Reading a nanobody interface on an alphaproteobacterial metal-binding protein

The binder covers one face of a helix, the edge of the neighboring strands and the adjoining loops of a metal-binding protein from Alphaproteobacteria. Small alanines and a histidine line the helical face, with charged side chains around it.

Target sequence: MTAPPITLHVCLGCRAAGDDDADRAGSRLHAALADRLAGRSDIRLSGVDCLSVCKRPVTVALAAPDKWTYVAADAADPDEVAAAAALYASSDDGRVPWRDRPPLLKSGLVACIPPQPETRR

Starting nanobody: QVQLQESGGGLVQPGGSLRLSCAASGSDLSIYSEGWYRQDPGKGRELVALIYSNGGTKYAGSVKGRFTISRDNAKNTVYLEMSSLKPEDTAVYYCNALIRESRYEYELFWGQGTQVTVSS

Folding the sequences together gives this model.
Amino acid sequence: MTAPPITLHVCLGCRAAGDDDADRAGSRLHAALADRLAGRSDIRLSGVDCLSVCKRPVTVALAAPDKWTYVAADAADPDEVAAAAALYASSDDGRVPWRDRPPLLKSGLVACIPPQPETRR
Amino acid sequence: QVQLQESGGGLVQPGGSLRLSCAASGSDLSIYSEGWYRQDPGKGRELVALIYSNGGTKYAGSVKGRFTISRDNAKNTVYLEMSSLKPEDTAVYYCNALIRESRYEYELFWGQGTQVTVSS
């Protein structure tokens, strides 16, 4: 019936040129996603201080149990980010075939990380 | 568990004023930002104002100069002072807060909304 939600992490600390200490590109993207994703139970919107890709704002990550983790940069369009999160959520293992990826998960892609093994030793 | 409760909405004549409040329940909250959004029937939510933990603020262009966001940290309460109200300010107003819920993450919490109606 219900799978656990996927998580969309947004780097709150990401700055565009000319940003001040409070009003940053990452914070603006998170605020714009807040209304796009309001009411969805399959996507959890998370803010994080930093994802360490400072030169390519804004950095986001898609993660879930038993799914691949995607780290992407140059995220600017909240509608594209929300659509990418929806595609990720609908994928059993989180992989999106290259042909179906939005630009965020093509030219914006920093890394794909395999699902972390359960701690079963 | 964090809960947000808006209050202060109501019916007011054009040119009037209202003060909205948003109280957060919980102790020792680590808040990144708090905001007010508004929503007309059949439309998406619109950002009205944000206040960051360092006191920095941001306003939508349509309300700049008329609305003021502020925070009382002792009460965990954020306010929206609305003046020179216009019929187009009629909406349901929602507060939200971006709150640290783990060592590494902030999570977004929404209130239930309070109606503001500006009509003669």

The structures here are predicted, and every verdict on binding comes from scoring their interfaces, not from measurement. Residues are numbered sequentially along each chain, without an antibody numbering scheme. Each step applies swaps to the binder and is compared with the best design so far.

At the outset, binder Tyr32 (CDR1) and Leu98 and Tyr106 (CDR3) gather around target Leu12. Binder Leu98 and Leu108 lie against target His30, while CDR2 reaches the loop carrying target Asp23.

The first step, S33Y+E105I, gives a predicted gain. In CDR1, Ser33 had no stable partner, whereas the tyrosine hydrogen-bonds to target His30 and rests against it and Ala31. In CDR3, Glu105 gives up its hydrogen bond to target His9 and salt bridge to Arg44, and the isoleucine only grazes the strands. Binder Glu107 takes over the salt bridge, and binder Leu50 meets target Ala31. Better coverage of the helix is a plausible explanation, though the swaps cannot be judged separately. Both are carried forward.

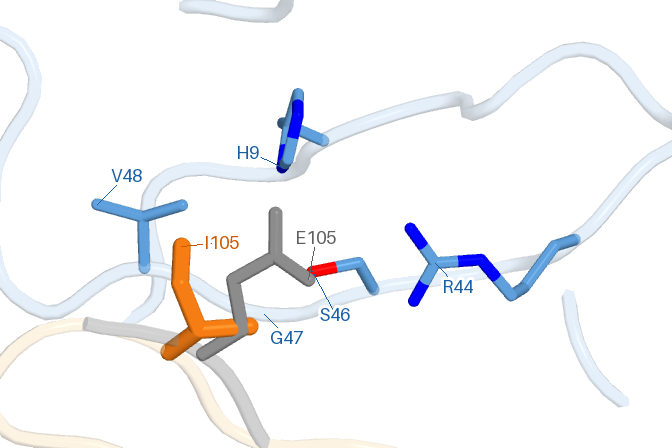
E105I beside target His9, Arg44 and Ser46 to Val48, with the old side chain gray, the new one orange and target residues blue. Throughout, dashed lines are the polar contacts of just the one model drawn; the discussion ignores those that don't recur across predictions.

With Y104L+E107D, both in CDR3, computed binding goes down. Leucine skims target Gly47 to Asp49 as the tyrosine did, and the shorter aspartate still pairs with target Arg44. The contacts do not explain the loss, and the swaps are dropped.

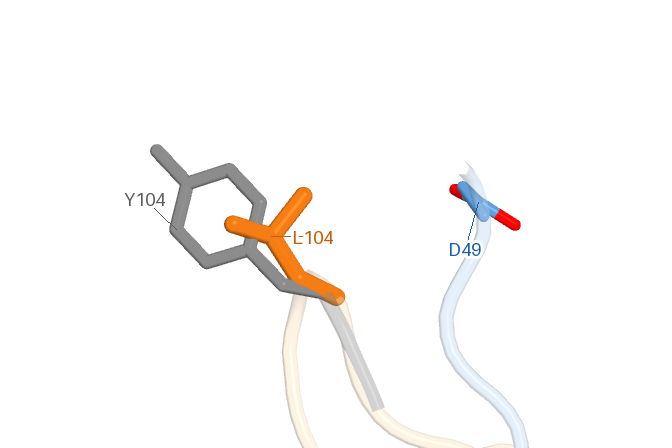
Y104L near target Asp49.

Y33E+I105Y ranks far worse. Tyr105 settles against target His9 and Val48, but Glu33 loses the hold on target His30 and Ala31, and binder Leu50 also leaves Ala31. Extra contact on the strands apparently cannot make up for uncovering the helix.

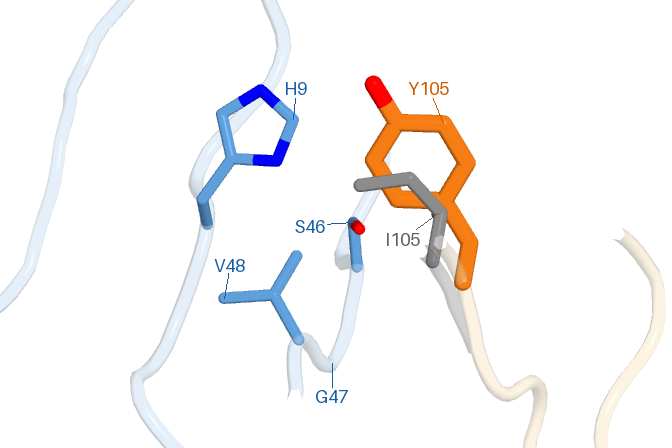
I105Y with target His9, Ser46, Gly47 and Val48.

A large predicted loss follows Y33Q+L108E. Gln33 merely brushes the helix, while Glu108 in CDR3 stays by target Ala34 and reaches Leu45 but abandons His30. Both swaps thus take cover away from the target histidine, and one puts a charge among nonpolar neighbors, which is probably costly.

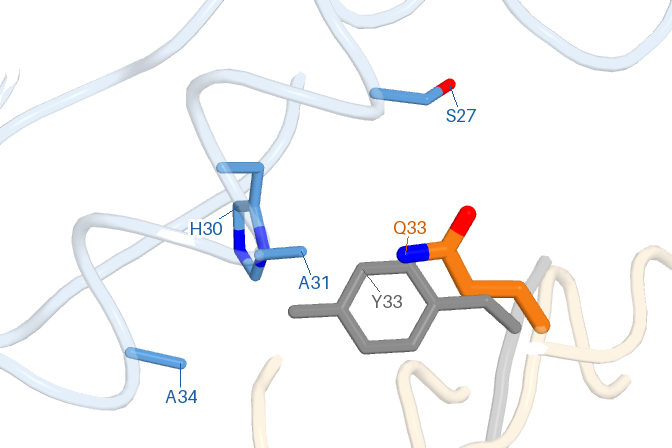
Y33Q with target Ser27, His30, Ala31 and Ala34.

Y33L+Y104F is much less likely to bind, by the model. No reliable placement of the binder emerges, so there are no new contacts to read. Tyr104 was only lightly engaged, which makes the loss of Tyr33 from target His30 and Ala31 the likelier cause, though an unproven one.

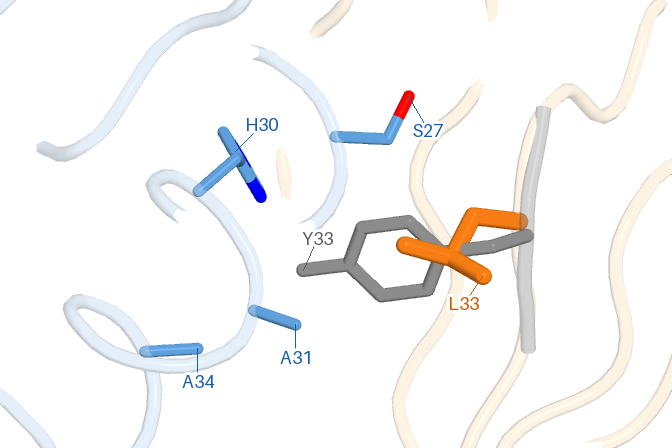
Y33L near target Ser27, His30, Ala31 and Ala34.

Y52T+Y106N is predicted to destabilize the complex severely, leaving the docking uncertain. Tyr52 in CDR2 lay against target Ala22 and Asp23. Tyr106 covered target Leu12 and Gly47 and made a main-chain hydrogen bond with the glycine. Small polar replacements presumably cannot supply the surface those rings offered.

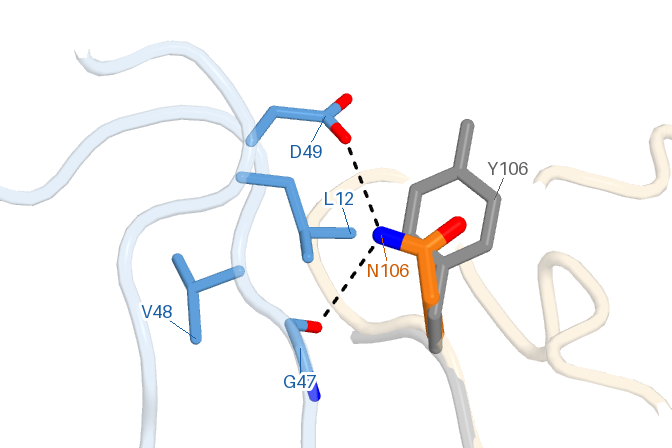
Y106N near target Leu12, Gly47, Val48 and Asp49.

Computed binding also falls sharply with L98N+Y104P, and the model finds no convincing arrangement. Leu98 spanned target Leu12 and His30, a setting that seems ill suited to a polar amide. Proline may separately restrict the shape of CDR3.

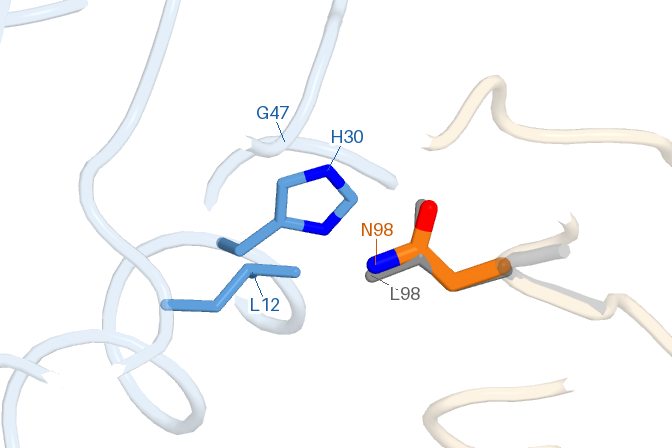
L98N near target Leu12, His30 and Gly47.

Y33M+I105M leaves the ranking essentially unchanged. Met33 lies against target His30 and Ala31 without the tyrosine's hydrogen bond, and Met105 touches target Val48. This suggests that covering the helix matters more than that bond, and that a flexible, unbranched nonpolar chain may fit where leucine perhaps does not. The best design so far keeps Tyr33 and Ile105.

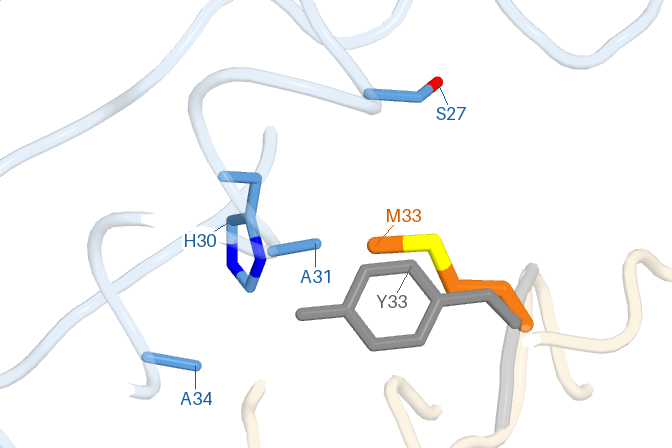
Y33M with target Ser27, His30, Ala31 and Ala34.

For R100Q+Y104S, predicted binding holds about level. Gln100 in CDR3 loses the arginine's salt bridge to target Asp49, but Ser104 moves in on that aspartate with hydrogen bonds, including one between the backbones. One way of engaging Asp49 may simply replace another. Neither swap is kept.

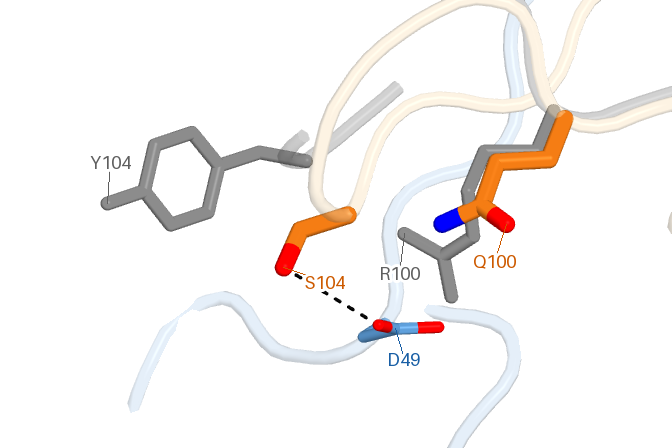
R100Q+Y104S beside target Asp49.

Y33V+L98Y brings a large predicted loss and no trustworthy model of the complex. Both original side chains touched target His30. Valine may be too short to cover the helix, and tyrosine too bulky for the leucine's place between target Leu12 and His30.

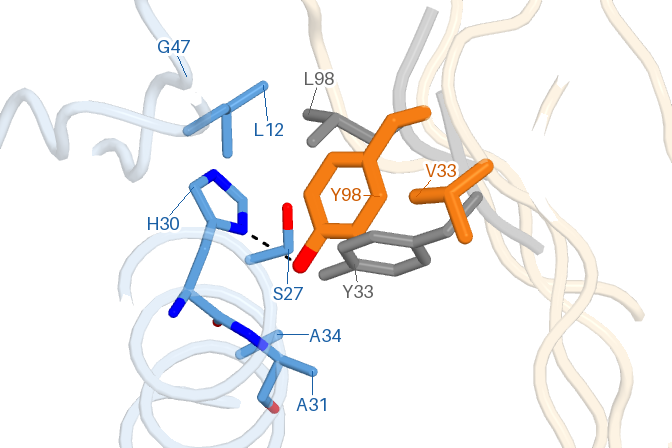
Y33V+L98Y near target Leu12, His30, Ala31 and Gly47.

The complex ranks much worse with Y52S+Y104W. Ser52 has no lasting contact where the tyrosine met target Ala22 and Asp23, and Trp104, despite its size, still only skims the target. The simplest reading is that CDR2 loses useful packing and CDR3 adds nothing in return.

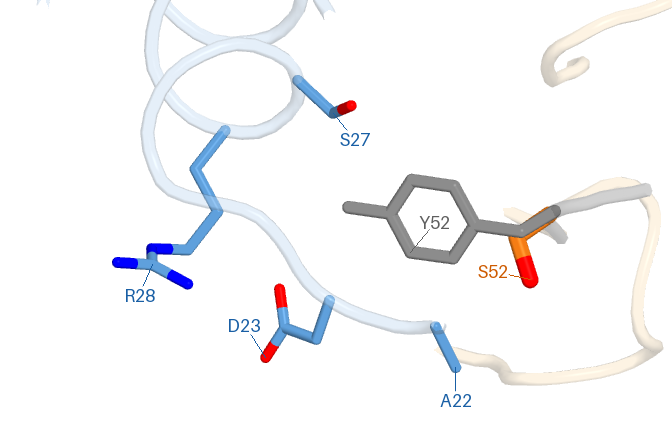
Y52S with target Ala22, Asp23, Ser27 and Arg28.

L98K+I105R makes the binder far less likely to bind, by the model, which cannot place it with confidence. Lysine brings a charge to the nonpolar contact with target Leu12, and arginine replaces a loosely engaged isoleucine in the neighborhood of target Arg44. Either burial of charge or repulsion could contribute.

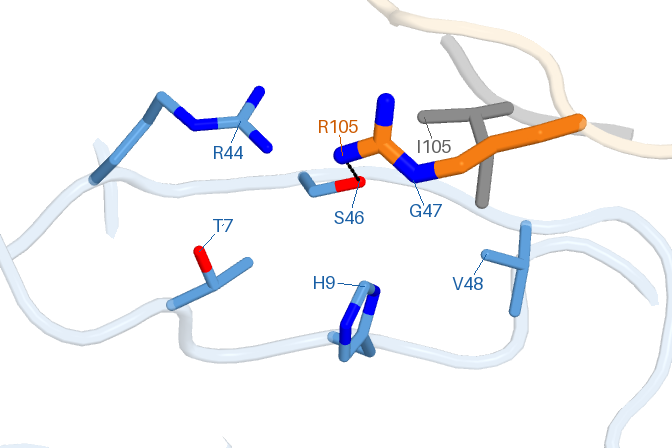
I105R near target His9, Arg44, Ser46 and Val48.

With R103K+Y106G, computed binding drops steeply. In CDR3, Lys103 loses the arginine's marginal touch on target Asp49. Gly106 keeps the main-chain bond to target Gly47 and adds a hydrogen bond to Ser46, but no ring remains against Leu12. Binder Tyr32 also trades its bond to the Leu12 backbone for one to Asp49. Backbone pairing alone seems insufficient here.

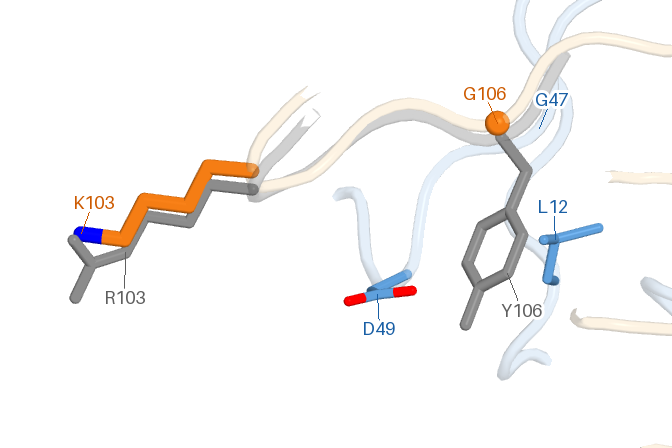
R103K+Y106G with target Leu12, Gly47 and Asp49.

S30N+K58R is predicted to stabilize the complex. Binder position 30, in CDR1, has no steady partner as either serine or asparagine. In CDR2, Arg58 retains the lysine's salt bridge to target Asp23 and also lies against target Arg28. That puts like charges close together, but guanidinium groups can stack, especially with an acid nearby. The added contact may explain the gain, although an indirect effect of Asn30 is possible. Both swaps join the best design so far.

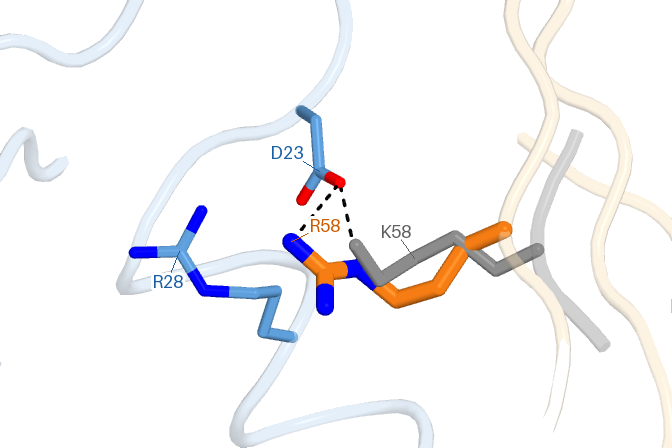
K58R with target Asp23 and Arg28.

Y33R+N54F produces a large predicted loss. Phe54 in CDR2 rests on target Ala22, which the asparagine only grazed. Arg33 still hydrogen-bonds to target His30 and touches Ala31, but no longer lies against the histidine. Binder Leu50 loses Ala31, binder Tyr52 loses its packing against Asp23, and binder Tyr32 loses its bond to the Leu12 backbone. The interface appears to loosen broadly, despite a new bond from binder Tyr106 to target Asp49.

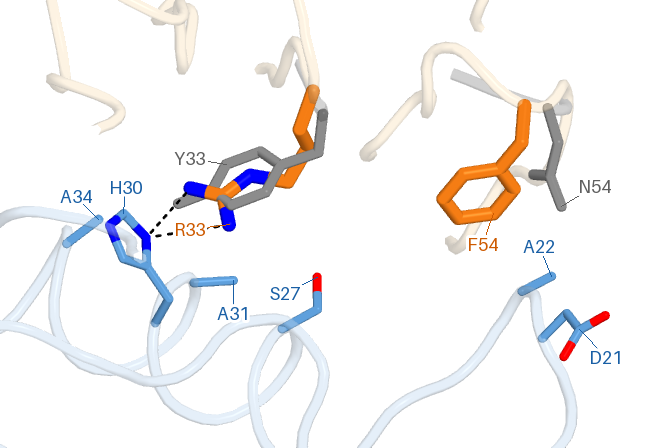
Y33R+N54F with target Asp21, Ala22, His30 and Ala31.

L98I+Y106E ranks far below the best design so far, with no dependable binding geometry. Both original residues flanked target Leu12. Isoleucine branches closer to the backbone than leucine, and glutamate puts a charge where a ring lay, so even the conservative swap cannot be cleared.

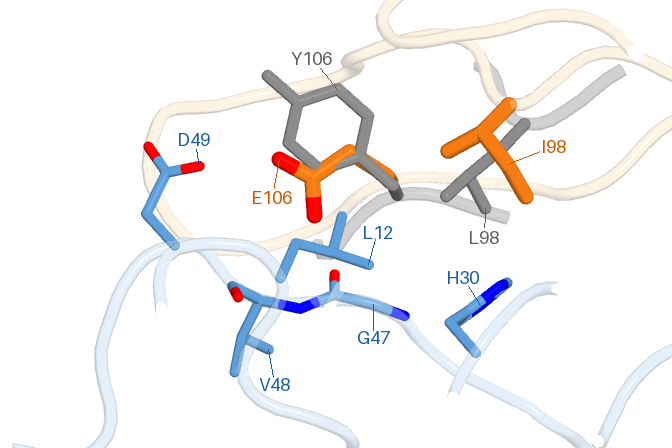
L98I+Y106E near target Leu12, His30, Gly47 and Asp49.

Computed binding goes down a long way with N96Q+Y106R, and the binder's position is again unresolved. Asn96, at the base of CDR3, hardly reached target Ala34. Suspicion therefore falls mainly on removing Tyr106 from target Leu12 and Gly47, where a long charged chain may be a poor substitute.

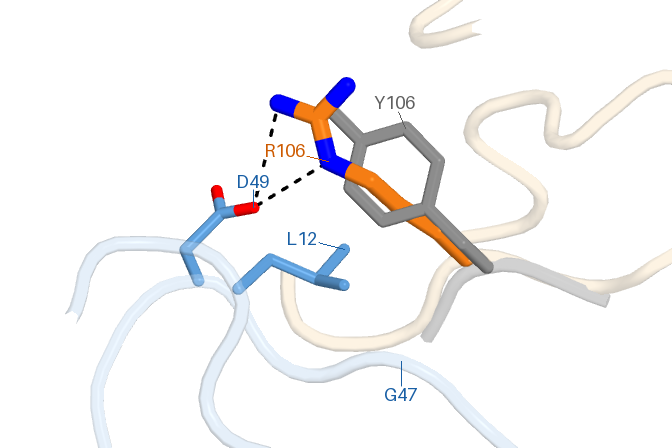
Y106R near target Leu12, Gly47 and Asp49.

Y33D+L50R is predicted to destabilize the complex greatly and yields no credible docking. Tyr33 and Leu50 in CDR2 both covered target Ala31. An alanine offers charged groups no partner, so burying them there would probably be expensive.

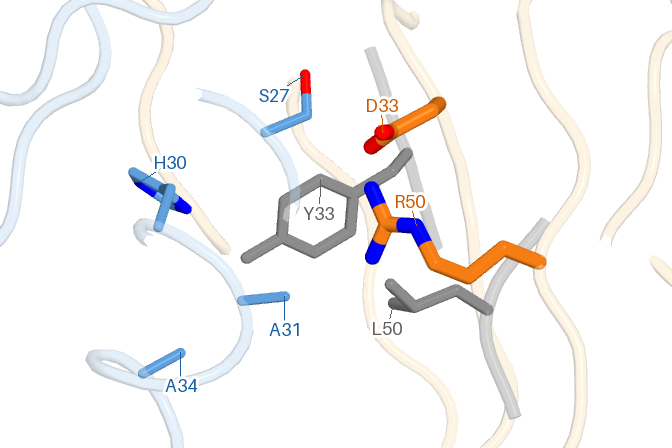
Y33D+L50R near target Ser27, His30, Ala31 and Ala34.

The best design overall comes from the S30N+K58R step and also carries S33Y+E105I. It ranks far better than the starting nanobody, and its interface is predicted with confidence.

Final nanobody: QVQLQESGGGLVQPGGSLRLSCAASGSDLNIYYEGWYRQDPGKGRELVALIYSNGGTRYAGSVKGRFTISRDNAKNTVYLEMSSLKPEDTAVYYCNALIRESRYIYELFWGQGTQVTVSS

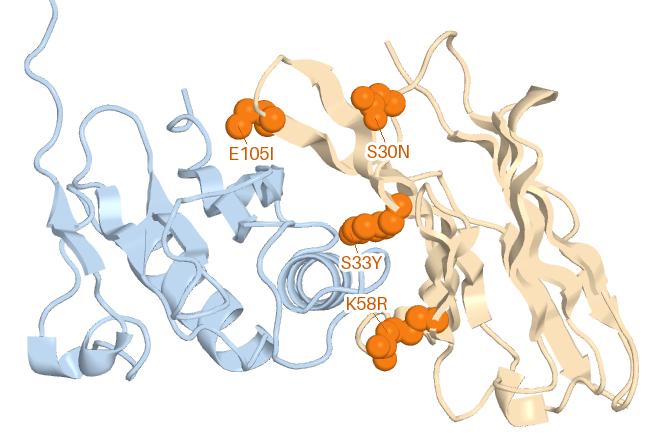
The whole final complex, with the target pale blue, the binder pale orange and side chains that differ from the start as orange spheres.

The predictions favor a binder that covers target Leu12, His30, Ala31 and Ala34 with well-fitted, uncharged side chains. That means tyrosine at binder position 33, with methionine a plausible alternative, leucines at 50, 98 and 108, and Tyr106 alongside the backbone pairing to target Gly47. Binder Tyr32 adds to the cover on Leu12, and framework Tyr37, Arg45 and Trp110 extend the contact along the helix, though none of these was varied.

At the edges, the predictions favor binder Tyr52 against target Ala22 and Asp23, Arg58 paired with Asp23, Glu107 facing Arg44, and a polar partner for Asp49, such as Arg100. Binder positions 104 and 105 look more adaptable in some combinations. They disfavor charges in the central patch, shrinking the tyrosines at 33, 52 or 106, and replacing Leu98, even when peripheral contacts improve. Because the swaps all came in pairs, these preferences for individual positions remain inferences.